Side-chain changes in a minibinder against HyaE

The target was hydrogenase-1 operon protein HyaE from Plesiomonas.

Target sequence: MRYSEAALTRFATLWQRMMQRGMHPVTADSLNAWVAGQEYVAVLLSTDPVTVPEVSDNVVIIPEVLAEFAHLNWQIATADLENSELLSDQYQILKRPAVLVFARGHYLGAVCGVHGWGEIIHQFHALLQPAAQDIIQIGNISHV

Starting minibinder: PPPRLTPEERRAITELLRRFGQPEEEIELIMQYADSGDPDAVAGLRAFFRVYKDKPPTTPISLTFQVMLRDFVARQRAALAQ

In silico complex, binder last:
């Protein structure tokens, strides 16, 4: 995909902020191996910050959201524009900015788009419920 | 953290909202809503404070927090109308 010079410049600034916050850079090729070594991971997917200025919202917001789930050991990862496109295709993400959520290498789902605080918290709670019944129901196991 | 804003937190968040240009009437509604016992409201205001307490007031407020503050105002207005 081709991005304007303004978009690349603004993304480079955003990328520096993400690195300064300790977010781990991932690529479409590196993601699976890396998340398998972590307990909980939130992966930020970006897009053109000129046409979608709200893409920067997750850089500020997701660390604060994860503070509400601090009983879990979180890592935050981020993908550059190219890898965000590739990962969006792989995970069927229709709208960015988005956050992919993993637990011990298992993909739990995504939070797509920008939402108010309460809605983001609600979606994280839903993703983090014990053992997704659909996966376990393939194996015919009940949860209480 | 306590389930409600402490008086010190309330004062600090009020001053922050003022500095960022929130109208006084809306600040009062936001704080009343936080006092209603919604734990997401208290957590959200604490998160807003952590992000913006050291930022100049020209800093754009994230869309997530803009939506949150407007929602608190609207919910408190609805509650007072009953």
């Amino acid at each position: 995909m081709r991005y304007s010079e303004a978009a690349l410049t603004r993304f480079a600034t955003l990328w520096q902020r993400m690195m300064q916050r300790g977010m781990h850079p991932v690529t479409a090729d590196s993601l699976n191996a890396w998340v398998a070594g972590q307990e909980y991971v939130a992966v930020l997917l970006s897009t053109d910050p000129v046409t979608v200025p709200e893409v920067s919202d997750n850089v500020v917001i997701i660390p604060e959201v994860l503070a509400e789930f601090a009983h879990l050991n979180w890592q935050i990862a981020t993908a550059d524009l190219e890898n965000s496109e590739l990962l969006s295709d792989q995970y069927q993400i229709l709208k960015r900015p988005a956050v992919l959520v993993f637990a011990r290498g298992h993909y739990l789902g995504a939070v797509c788009g920008v939402h108010g605080w309460g809605e983001i918290i609600h979606q994280f709670h839903a993703l983090l419920q014990p053992a997704a019944q659909d996966i376990i129901q393939i194996g015919n196991i009940s949860h209480v | 953290p306590p389930p409600r804003l402490t008086p010190e937190e309330r004062r600090a968040i009020t001053e922050l909202l003022r500095r960022f240009g929130q109208p006084e009437e809306e600040i009062e509604l936001i704080m009343q809503y936080a006092d209603s016992g919604d734990p997401d409201a208290v957590a959200g205001l604490r998160a807003f404070f952590r992000v913006y307490k050291d930022k100049p007031p020209t800093t754009p407020i994230s869309l997530t927090f803009q939506v949150m503050l407007r929602d608190f105002v609207a919910r408190q207005r609805a509650a007072l109308a009953q």

All structures and binding outcomes here were computed, and none was measured.

The first variant carried T64R in the binder's fourth helix, and its predicted grip on the target loosened sharply. Thr64 had hydrogen-bonded to the target's Asp57 and the backbone of His115, while nestling against Ile61, Gly116, Trp117 and Ile120. With arginine, no reliable bound arrangement emerged, perhaps because the long, charged side chain could not fit there. The starting design remained the current lead.

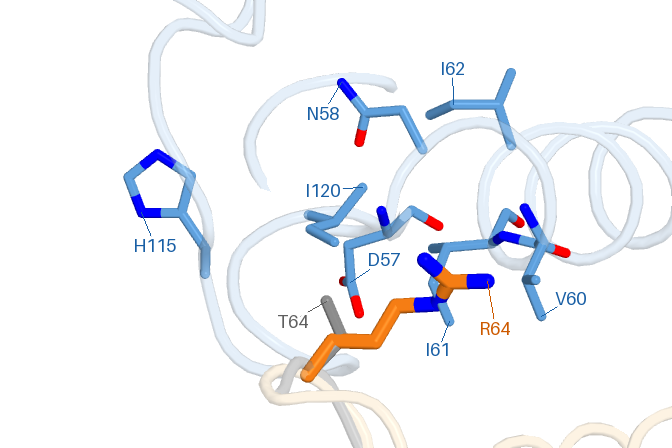
T64R overlaid on the earlier design's pose, with the old side chain gray, the new one orange and target residues, including Asp57, Ile61 and His115, blue. Each close-up shows one of several predicted models, with close polar atoms joined by dashes; a bond that most other predictions lack is treated as absent in the text.

In the R50S variant, the modelled bond with the target was weaker than in the current lead. Arg50, on the binder's third helix, had formed a salt bridge with the target's Glu64. Serine hydrogen-bonded to that glutamate but offered no opposite charge, and the binder's Ser62 also lost its hydrogen bond to target Asp57.

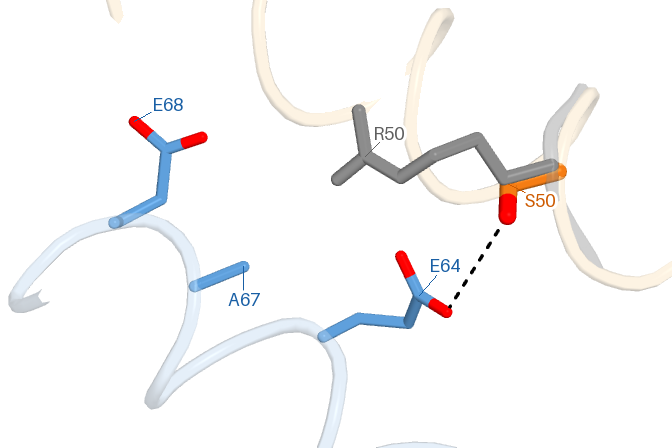
R50S beside the target's Glu64, Ala67 and Glu68.

Variant G44N, also in the third helix, had far lower predicted affinity than the current lead. The binder's Gly44 had only grazed the target's Trp117, and the asparagine version could not be placed with confidence. Glycine may have mattered for the room it left beside the ring.

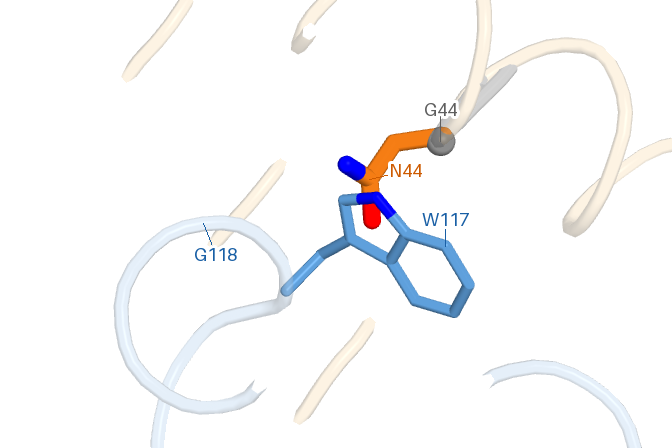
G44N overlaid on the earlier design's pose, near the target's Trp117 and Gly118.

With A43S, predicted binding came out stronger than for the current lead. The binder's Ala43 had rested against the target's Glu68. Serine kept that contact and also touched and hydrogen-bonded to Trp117, suggesting that a small hydroxyl group suited this spot. Nearby, binder Asp40 traded its backbone hydrogen bond to Trp117 for contact with target Gly118. This variant became the current lead.

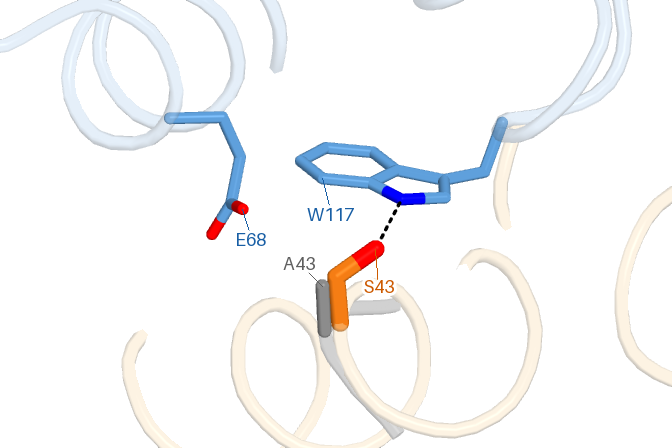
A43S with the target's Glu68 and Trp117.

The binder with A47L was expected to bind far less avidly than the current lead. Ala47, a turn further along the third helix, had sat against the target's Glu64 and Trp117. Leucine gave no trustworthy complex, possibly because its bulk kept the helix from settling onto that surface.

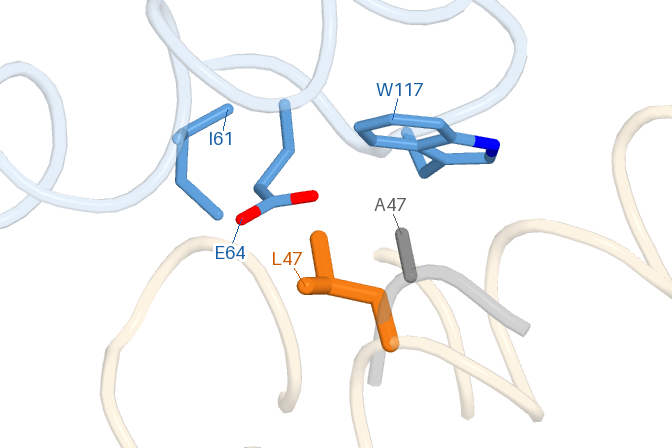
A47L with the target's Ile61, Glu64 and Trp117.

The computed grip of the S43F variant loosened greatly. Phenylalanine still touched the target's Glu68, but lost both the packing and the hydrogen bond that the binder's Ser43 had made with Trp117. The ring had no hydroxyl to offer and was probably too large for the site.

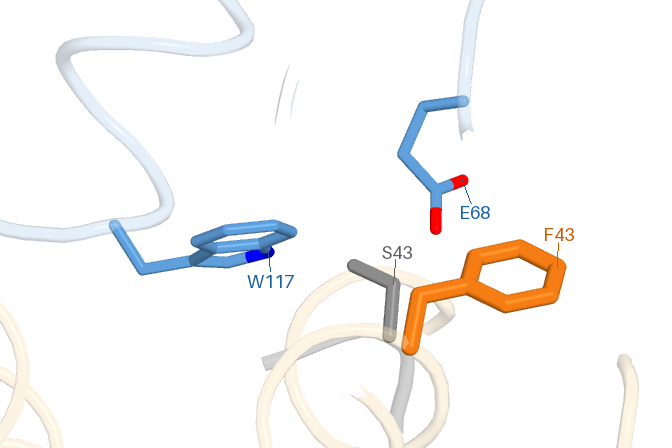
S43F beside the target's Glu68 and Trp117.

In the M68V variant, the predicted bond with the target was much weaker than in the current lead. Met68, on the binder's fourth helix, had lain against the target's Trp117. Valine touched both Trp117 and Gly116, but binder Thr64 lost its hydrogen bond to target His115 and its contact with Gly116, and binder Ser43 stopped packing against Trp117. The shorter, branched side chain may have shifted how the binder sat.

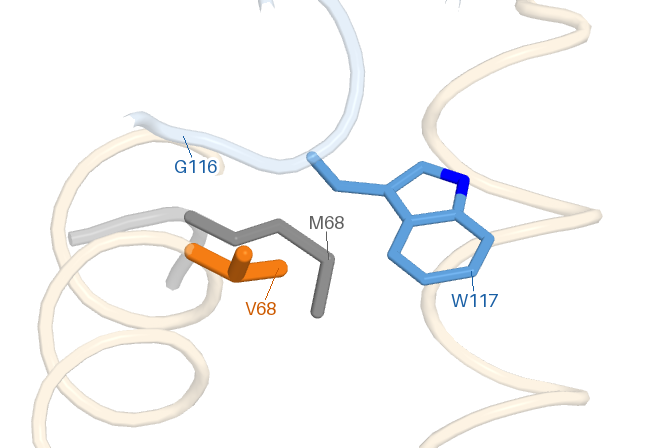
M68V with the target's Gly116 and Trp117.

Variant D40Q roughly matched the current lead in predicted affinity. Asp40, in the binder's third helix, had touched the target's Gly118, and glutamine reached Ile121 as well. Removing the charge and extending the contact brought no clear benefit, so aspartate stayed.

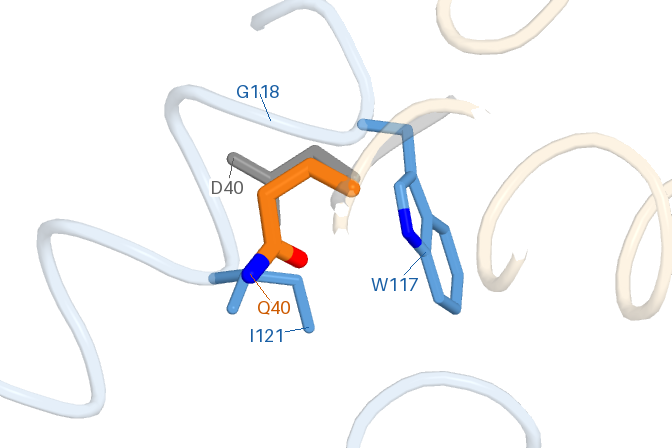
D40Q near the target's Trp117, Gly118 and Ile121.

With S43Y, modelled binding came out far weaker than for the current lead. Like phenylalanine, tyrosine kept contact with the target's Glu68 and gave up serine's interactions with Trp117. Its hydroxyl, at the far end of a large ring, was presumably in no position to stand in for serine's.

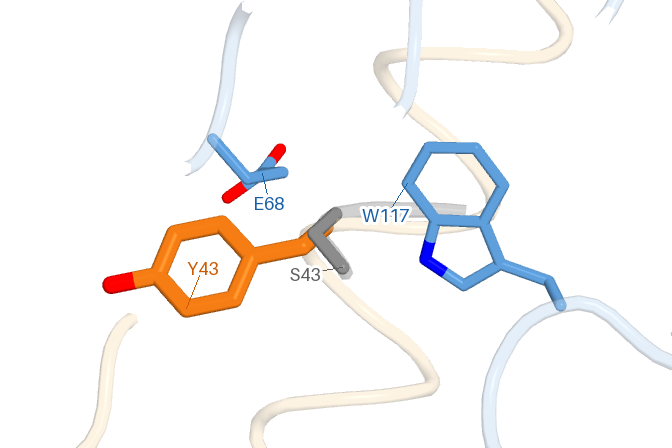
S43Y beside the target's Glu68 and Trp117.

The binder with V51W was predicted to bind much less avidly than the current lead. Val51, on its third helix, had fitted against the target's Val60 and Glu64. Tryptophan kept Val60 but left Glu64 for the target's Arg21, which suggested that it could not occupy valine's compact niche.

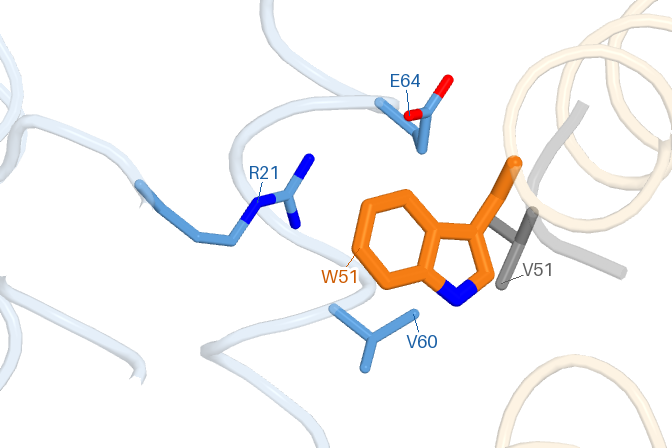
V51W with the target's Arg21, Val60 and Glu64.

The modelled grip of the T64F variant slackened severely. Phenylalanine lay against the target's Asp57, Ile61, Val114, Gly116, Trp117 and Ile120, but threonine's hydrogen bonds to Asp57 and His115 were gone. Its binder neighbours suffered too: Leu63 let go of target Asp57 and Val114, and Phe65 of Trp117. Broad hydrophobic contact apparently could not replace a precise polar fit.

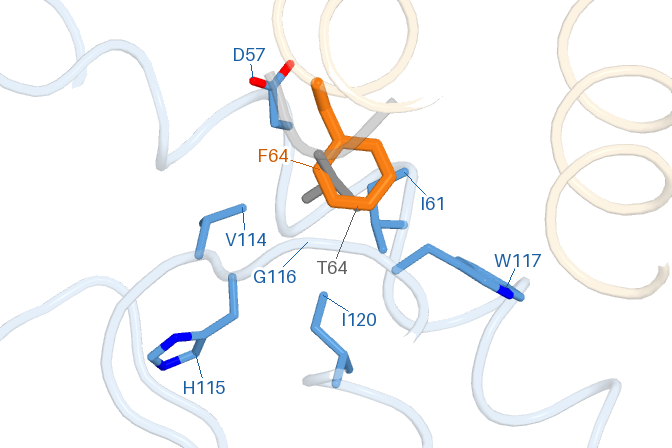
T64F among target residues including Asp57, Ile61, His115 and Trp117.

In the E25A variant, the computed bond with the target was about as strong as in the current lead. Position 25, in the binder's second helix, made no lasting target contact as either glutamate or alanine, consistent with the neutral result. The change was not kept.

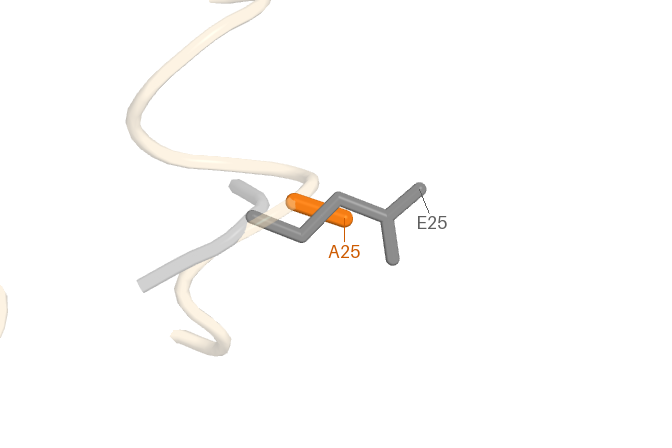
E25A, with no target residue close enough to draw.

Variant S43I showed a large drop in predicted affinity from the current lead. Isoleucine preserved serine's contacts with the target's Glu68 and Trp117 but could not supply the hydrogen bond. Since the original alanine had lacked that bond too, bulk probably contributed, as with the aromatic replacements.

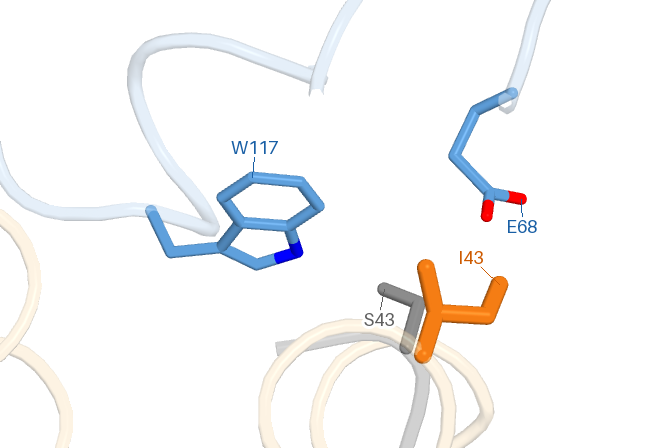
S43I beside the target's Glu68 and Trp117.

With R50V, computed binding came out weaker than for the current lead. Valine touched the target's Glu64 without forming arginine's salt bridge. The binder's Val51 also lost contact with Glu64, and its Thr64 lost a hydrogen bond to target Asp57. Neither a polar nor a hydrophobic substitute had matched arginine, pointing to its charge and reach.

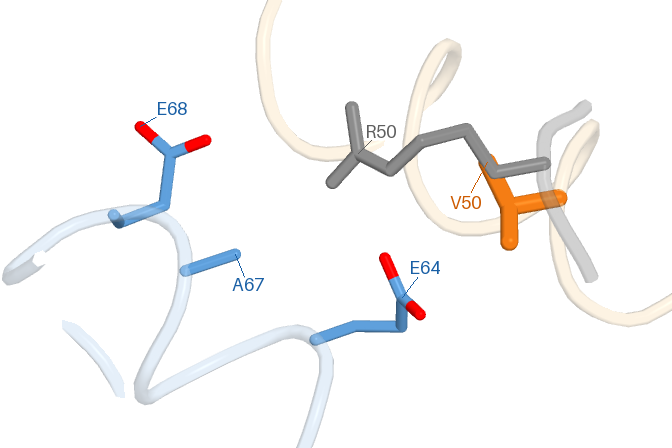
R50V beside the target's Glu64, Ala67 and Glu68.

The binder with G44S was expected to bind far less avidly than the current lead. Serine pressed on the target's Trp117 where glycine had merely brushed it, while binder Leu63 and Thr64 lost their hold on the target loop from Val114 to Gly116. Even a small side chain here seemed to wedge the partners apart.

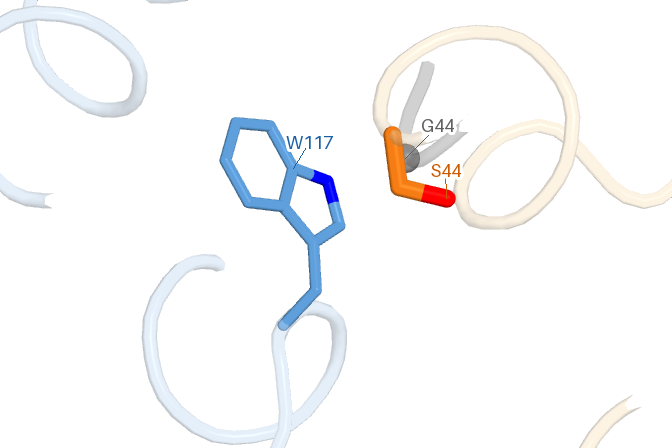
G44S next to the target's Trp117.

The predicted grip of the G44I variant was also far looser. Isoleucine put a branched side chain where the binder's glycine had skimmed target Trp117, and no dependable complex resulted. Together with asparagine and serine, it suggested a shortage of space regardless of polarity.

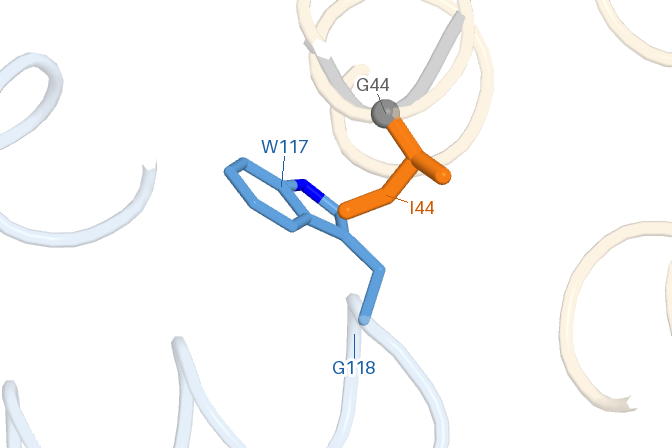
G44I overlaid on the earlier design's pose, near the target's Trp117 and Gly118.

In the F72L variant, the modelled bond with the target was stronger than in the current lead. Neither phenylalanine nor leucine at this site in the binder's fourth helix touched the target consistently, and binder Ala47 lost its contact with target Glu64. The contacts did not explain the gain. F72L joined A43S in the current lead.

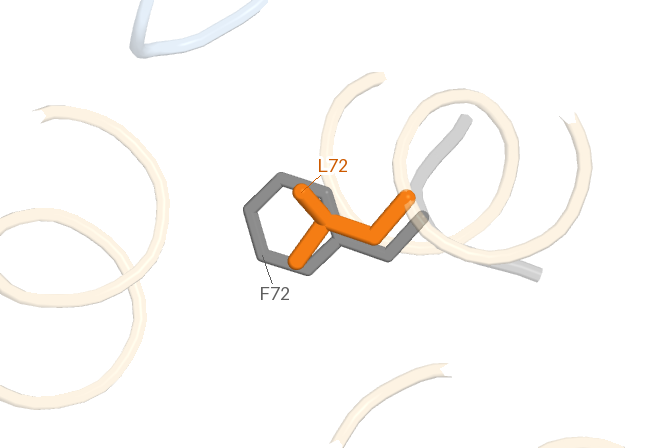
F72L, with no target residue near enough to show.

Variant T64H had much lower computed affinity than the current lead. Histidine hydrogen-bonded to the target's Asn58, but gave up threonine's hydrogen bonds to Asp57 and His115 and its contacts with Gly116 and Trp117. Binder Ser62 lost its hydrogen bond to Asp57 too, and a new salt bridge from binder Arg50 to target Glu68 did not compensate. Like arginine and phenylalanine, histidine was probably too big to reproduce threonine's fit.

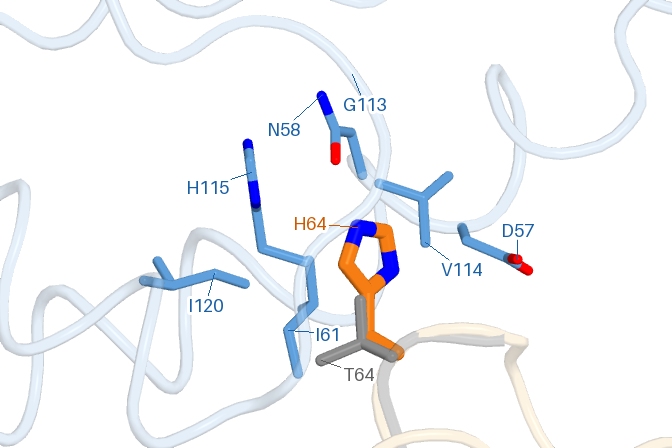
T64H among target residues including Asp57, Asn58, Ile61 and His115.

The best design overall carried A43S and F72L, and was predicted to bind far better than the start, with a confidently modelled interface.

Final sequence: PPPRLTPEERRAITELLRRFGQPEEEIELIMQYADSGDPDAVSGLRAFFRVYKDKPPTTPISLTFQVMLRDLVARQRAALAQ

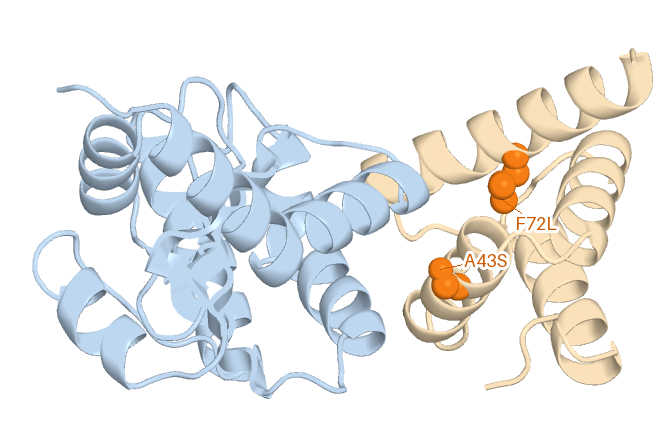
The whole final complex, with the target pale blue, the binder pale orange and the changed side chains, Ser43 and Leu72, as orange spheres.

The predictions favored a binder that surrounded the target's Trp117 without crowding it. On the binder's third helix, that meant small residues: a hydrogen-bonding serine at 43, glycine at 44 and alanine at 47. From the fourth helix, Phe65 and Met68 supplied hydrophobic contact with the same tryptophan, with flexible methionine much preferred to valine.

They also favored threonine at binder position 64, linking the target's Asp57 and His115 backbone, with binder Ser62 and the Leu63 backbone bonding to Asp57 alongside it. The target's Glu64 was best met by a long, positive side chain at binder position 50 and a compact hydrophobic one at 51. Leucine was preferred to phenylalanine at 72 for unclear reasons, while the changes tried at 25 and 40 mattered little. The things to avoid, by these predictions, were any side chain at 44, extra bulk at 43, 47, 51 or 64, and loss of the salt bridge at 50.